User: Which surface does this minibinder cover on its target, the ABC-three component system middle component 2 from Vibrio?

Target: MDVRSGKNVFNTPMETGMRMVYLLLELYPKSYDVFYLTYLDYAIAYSDDLDGPSSLHTPVTKRGGAFLNNTDLIRESLHKMSHFDFVKINITNDGIYYSAGENARAIVSSIKTEYSFLLQQRCDWVSNFIKDKSYEDIRLLFETKGRLWGYEDIVQAENDL

Starting binder: GMEAVFKLLFEMQDFLSPPIAKAAVKRFFKLSKMAQDKVESGKIKEEDLDKAIEKIVDKHEGKIDKSAKESEEALVKAIQKLLDAVDDFLKSQ

Advisor: Its first two helices cover a hydrophobic patch, including the target's Met14, Met81, Phe84, Phe86 and Ile107, edged by polar residues. All structures and binding outcomes here are computed, not measured.

User: What happens with threonine in place of Val25, alanine in place of Ser32 and asparagine in place of Gln36?

Advisor: Val25 touches the target's Phe84 and Phe86, while Ser32 and Gln36 hydrogen-bond to its backbone at Ser110 and Ser109. The variant ranks lower. Both bonds vanish, as does binder Gln13's bond to target His83, possibly loosening the interface.

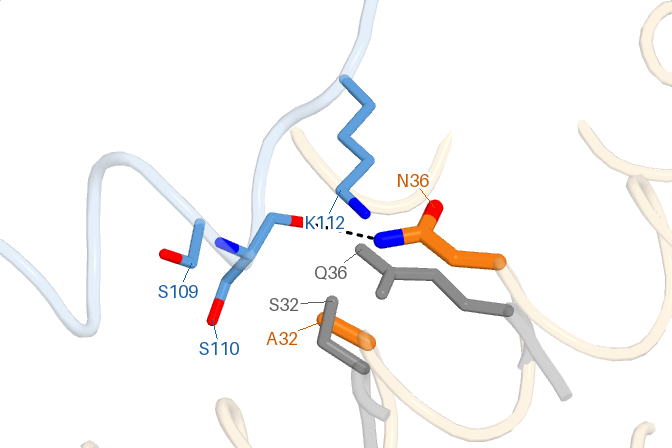
Substitutions at binder positions 32 and 36 near target Ser109, Ser110 and Lys112, with old side chains gray, new ones orange and the target blue. Each close-up shows one of several predicted models, with close polar atoms joined by dashes; some don't hold up in repeat predictions, and the text doesn't count them.

User: And methionine in place of Gly1, with serine in place of Gln13?

Advisor: Gly1 has no lasting target contact; Gln13 lies against the target's Lys80, His83 and Phe84. This is a poorer predicted binder. Serine bonds to His83 through backbone but loses Lys80, perhaps being too short.

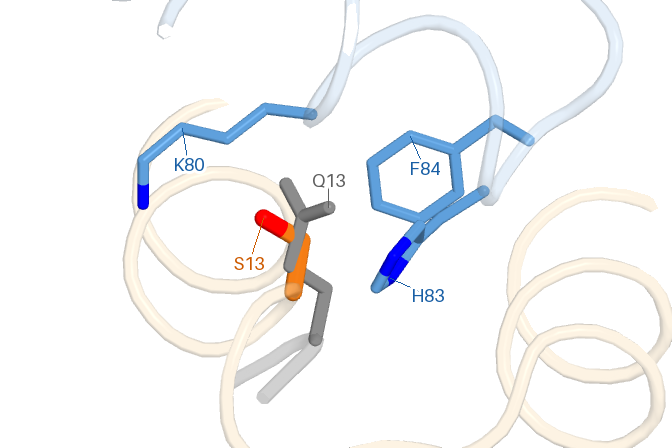
Serine in place of Gln13, with target Lys80, His83 and Phe84.

User: What about phenylalanine in place of Leu9 and isoleucine in place of Gln13?

Advisor: Leu9 grazes target Phe84, and Gln13 bonds to target His83. The calculation strongly disfavors the pair and finds no reliable binding arrangement. Isoleucine's side chain cannot hydrogen-bond, and the added ring may crowd its neighbors.

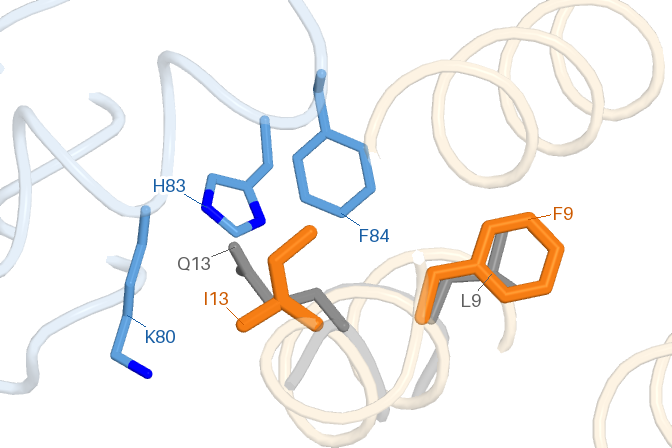
Substitutions at binder positions 9 and 13, with target Lys80, His83 and Phe84.

User: Aspartate in place of Phe10 and glutamine in place of Pro18?

Advisor: Phe10 nestles among the target's Pro13, Met14, Lys80 and Met81; Pro18 meets its His83. The variant ranks far lower, its placement uncertain. Burying a charge among hydrophobic groups is a plausible cause.

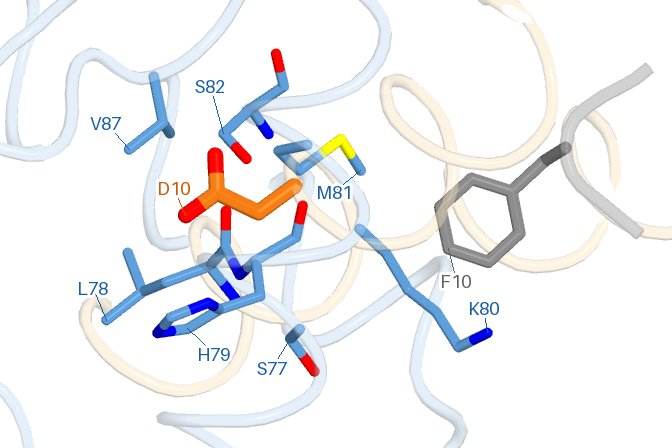
Aspartate in place of Phe10, overlaid on the earlier design's pose, near target Lys80 and Met81.

User: How about isoleucine in place of Ala21, asparagine in place of Gln36 and glutamine in place of Glu54?

Advisor: Ala21 touches target Phe84, Gln36 bonds to target Ser109, and Glu54 is off the interface. This better predicted binder becomes the best design so far, and all three substitutions carry forward. Asn36 only brushes the target, but Ile21 rests on Phe84, now joined by the binder's Phe6 and Phe10. Fuller burial of that ring may help, though no substitution is isolated.

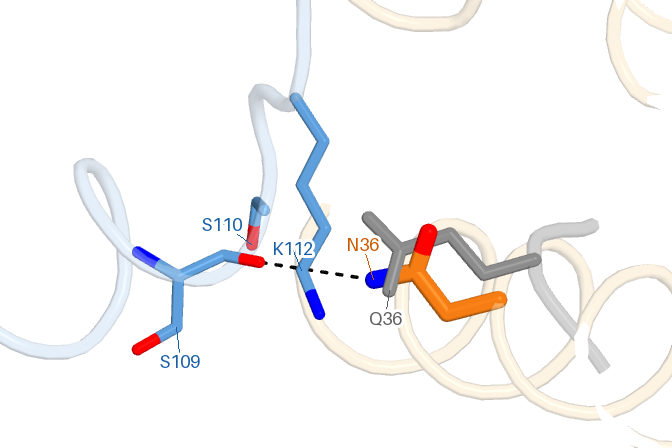
Asparagine in place of Gln36, with target Ser109, Ser110 and Lys112.

User: Leucine in place of Asn36, glutamate in place of Asp65 and tyrosine in place of Ala68?

Advisor: Besides Asn36's light contacts, Asp65 forms a salt bridge with target Arg4, and Ala68 touches target Val3. The ranking is essentially unchanged, so none is kept. All three new residues lose touch with the target, suggesting these contacts are dispensable.

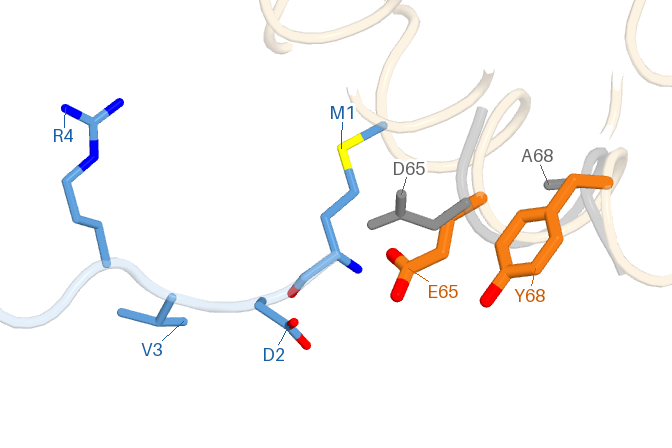
Substitutions at binder positions 65 and 68, with target Met1 through Arg4.

User: What follows from aspartate in place of Glu3, alanine in place of Phe6 and methionine in place of Phe15?

Advisor: Glu3 touches target Ile111, Phe15 target Val3, and Phe6 the target's Met14, Phe84, Phe86 and Ile107. Predicted binding is much poorer. Asp3 keeps its contact, Met15 has none, and Ala6 hardly reaches the patch, probably leaving a hydrophobic gap.

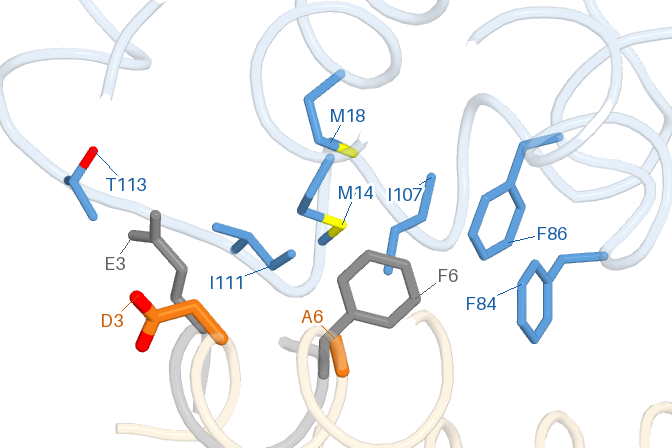
Substitutions at binder positions 3 and 6, with target Met14, Phe84, Phe86, Ile107 and Ile111.

User: Serine in place of Phe10 and tyrosine in place of Gln13?

Advisor: Both original residues contact the target's Lys80 and Phe84, with Phe10 also covering its Met14 and Met81. The variant is heavily disfavored, and no dependable complex emerges. Serine likely leaves the hydrophobic site unfilled, while tyrosine may be too bulky.

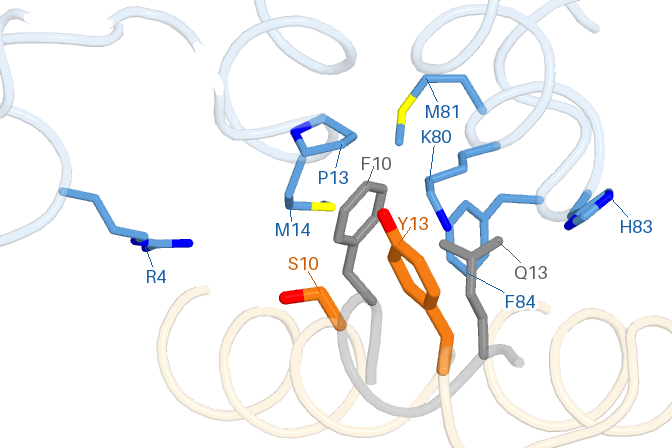
Substitutions at binder positions 10 and 13, with target Met14, Lys80, Met81, His83 and Phe84.

User: And leucine in place of Phe10, arginine in place of Ile21 and glutamate in place of Asp65?

Advisor: Phe10 and Ile21 share target Phe84, and Asp65 pairs with target Arg4. This ranks much lower. Leucine loses the target's Pro13 and Lys80, while arginine brings charge beside its His83 and Phe84. Either could be responsible; Glu65 seems less likely, having appeared earlier without a net penalty.

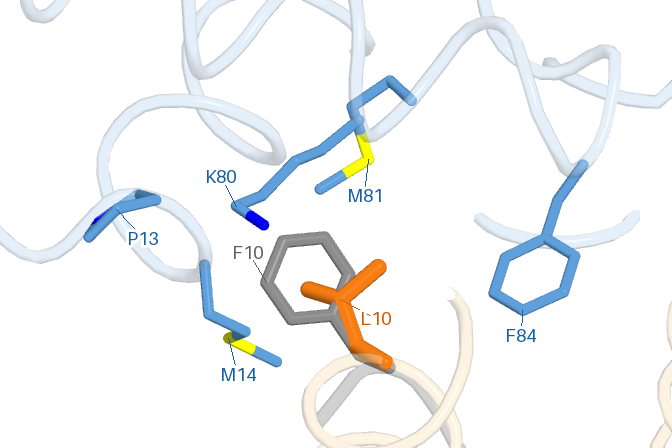
Leucine in place of Phe10, with target Pro13, Met14, Lys80, Met81 and Phe84.

User: Histidine in place of Lys22, isoleucine in place of Phe28 and valine in place of Lys69?

Advisor: Lys22 forms a salt bridge with target Asp85, Phe28 skims the target's Ile107 and Ser110, and Lys69 bonds to its Met1 backbone. The calculation disfavors the variant. Ile28 and Val69 lose contact, and histidine, usually uncharged, drops the salt bridge, which may contribute.

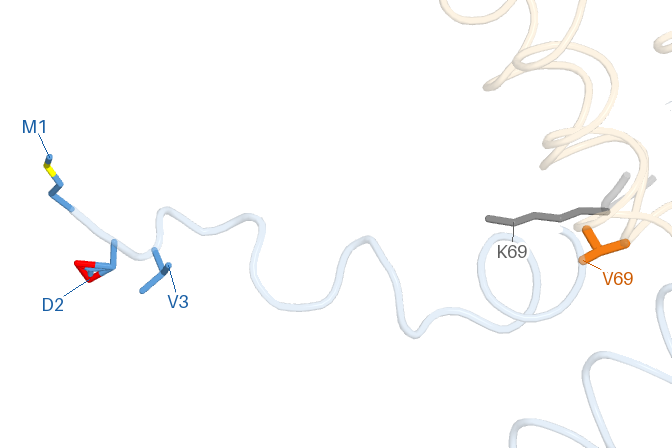
Valine in place of Lys69, with target Met1, Asp2 and Val3.

User: What about glutamine in place of Glu3, serine in place of Phe10 and tyrosine in place of Asp65?

Advisor: The originals contact the target's Ile111, its hydrophobic site around Met81, and its Arg4, respectively. The result is a far poorer predicted binder with no trustworthy placement. Losing the Phe10 ring is again the likeliest explanation.

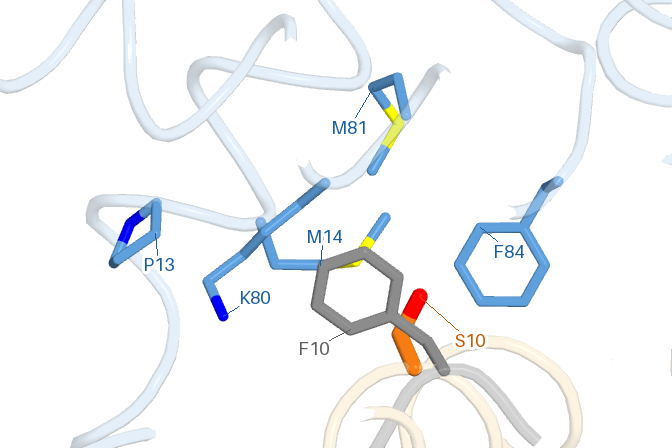
Serine in place of Phe10, with target Pro13, Met14, Lys80, Met81 and Phe84.

User: Isoleucine in place of Leu9 and threonine in place of Val25?

Advisor: Val25 rests against target Phe84, which Leu9 only grazes. The variant ranks higher and becomes the best design so far, keeping both. Ile9 settles against Phe84, Thr25 meets target Phe86, and binder Ser32 hydrogen-bonds to target Ser110's side chain and backbone. The helices may sit more snugly, although Thr25 also appeared in a lower-ranked variant, so context seems to matter.

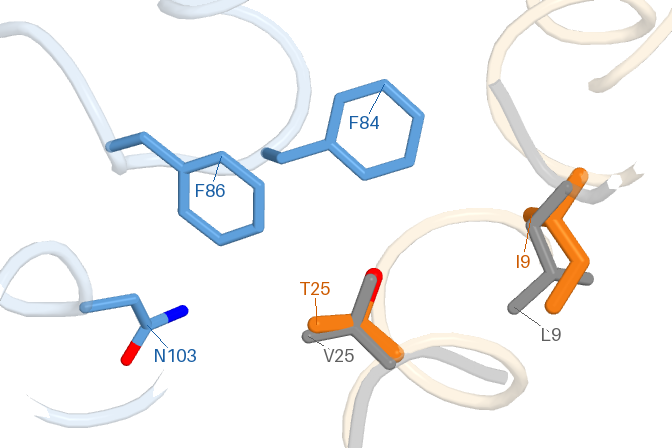
Substitutions at binder positions 9 and 25, with target Phe84, Phe86 and Asn103.

User: Tyrosine in place of Phe10, tryptophan in place of Phe29 and arginine in place of Glu40?

Advisor: Phe10 occupies its site by target Met81, Phe29 covers the target's Phe86, Asn103, Ala106 and Ile107, and Glu40 brushes its Lys112. This is strongly disfavored, with no convincing docked structure. The enlarged rings may not fit, and arginine could repel Lys112.

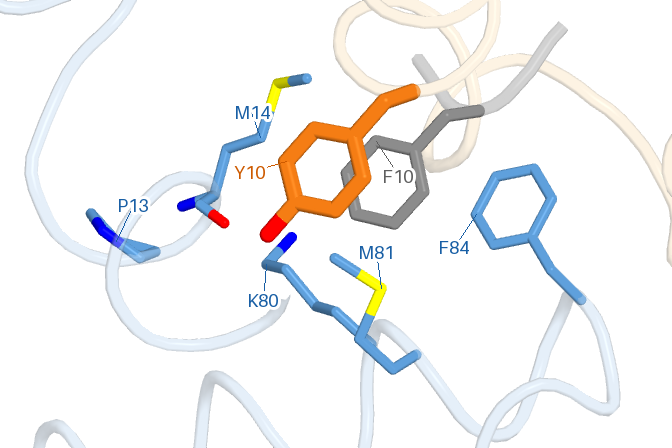
Tyrosine in place of Phe10, with target Pro13, Met14, Lys80, Met81 and Phe84.

User: Alanine in place of Lys22 and isoleucine in place of Thr25?

Advisor: Lys22 pairs with target Asp85, and Thr25 touches target Phe86. The variant ranks lower. Isoleucine adds contact with target Phe84, apparently too little to offset losing the salt bridge and a bond from binder Ser32.

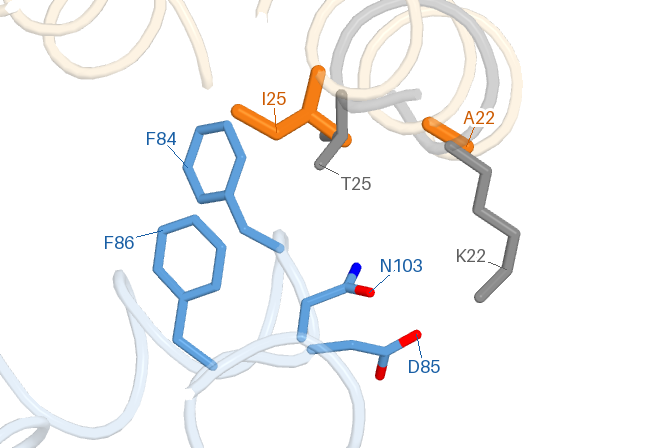
Substitutions at binder positions 22 and 25, with target Phe84, Asp85, Phe86 and Asn103.

User: And asparagine in place of Lys22, methionine in place of Thr25 and isoleucine in place of Phe28?

Advisor: The originals meet the target's Asp85, its Phe86 and, lightly, its Ile107 and Ser110. Predicted binding is far poorer. Methionine reaches target Phe84, but Asn22 and Ile28 lose contact, and binder Asp14's salt bridge to target Lys80 breaks too. The lost charge pairs may explain much of this.

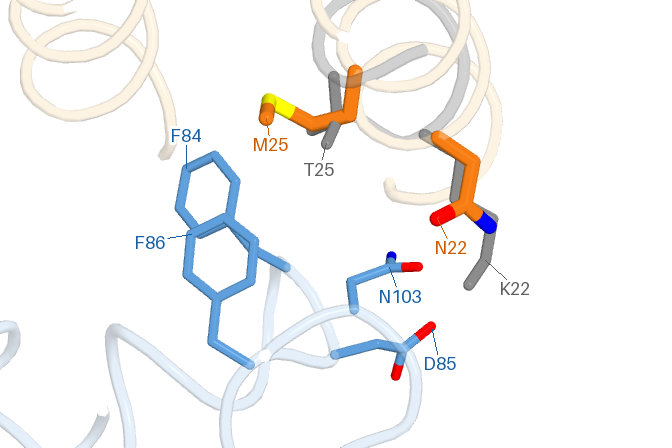
Substitutions at binder positions 22 and 25, beside target Phe84, Asp85 and Phe86.

User: Arginine in place of Lys26 and alanine in place of Ser32?

Advisor: Lys26 has no regular target partner, while Ser32 bonds to target Ser110. The ranking stays about level, and neither is kept. Arg26 remains unengaged and alanine still touches Ser110, suggesting those hydrogen bonds add little.

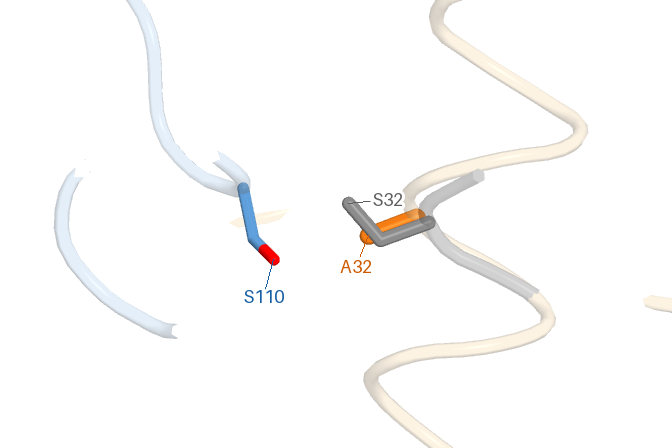
Alanine in place of Ser32, with target Ser110.

User: Which design ranks best overall, and what does this target want?

Advisor: The best carries Ile9, Ile21, Thr25, Asn36 and Gln54. It ranks above the start and has a confidently predicted interface.

Final binder: GMEAVFKLIFEMQDFLSPPIIKAATKRFFKLSKMANDKVESGKIKEEDLDKAIQKIVDKHEGKIDKSAKESEEALVKAIQKLLDAVDDFLKSQ

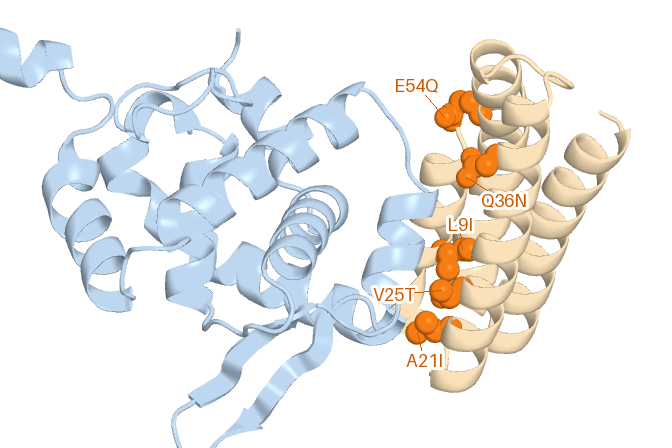
The final complex, with the target pale blue, the binder pale orange and side chains differing from the start as orange spheres.

The predictions favor a hydrophobic center: binder Phe10 against the target's Met14 and Met81, Phe6 and Phe29 over its Phe86 and Ile107, and isoleucines at 9 and 21 against its Phe84. Around that, they favor binder Gln13 bonding to target His83, a compact side chain such as threonine at 25, and salt bridges from binder Lys22 to target Asp85 and binder Asp14 to target Lys80. Binder positions 26, 32, 36, 65 and 68 look more tolerant.

They disfavor shrinking or enlarging the central rings, adding charge to the hydrophobic patch, and replacing Gln13 or Lys22. Every variant lacking Phe10 ranks far lower, but substitutions always come in combination, so each position's role remains an inference.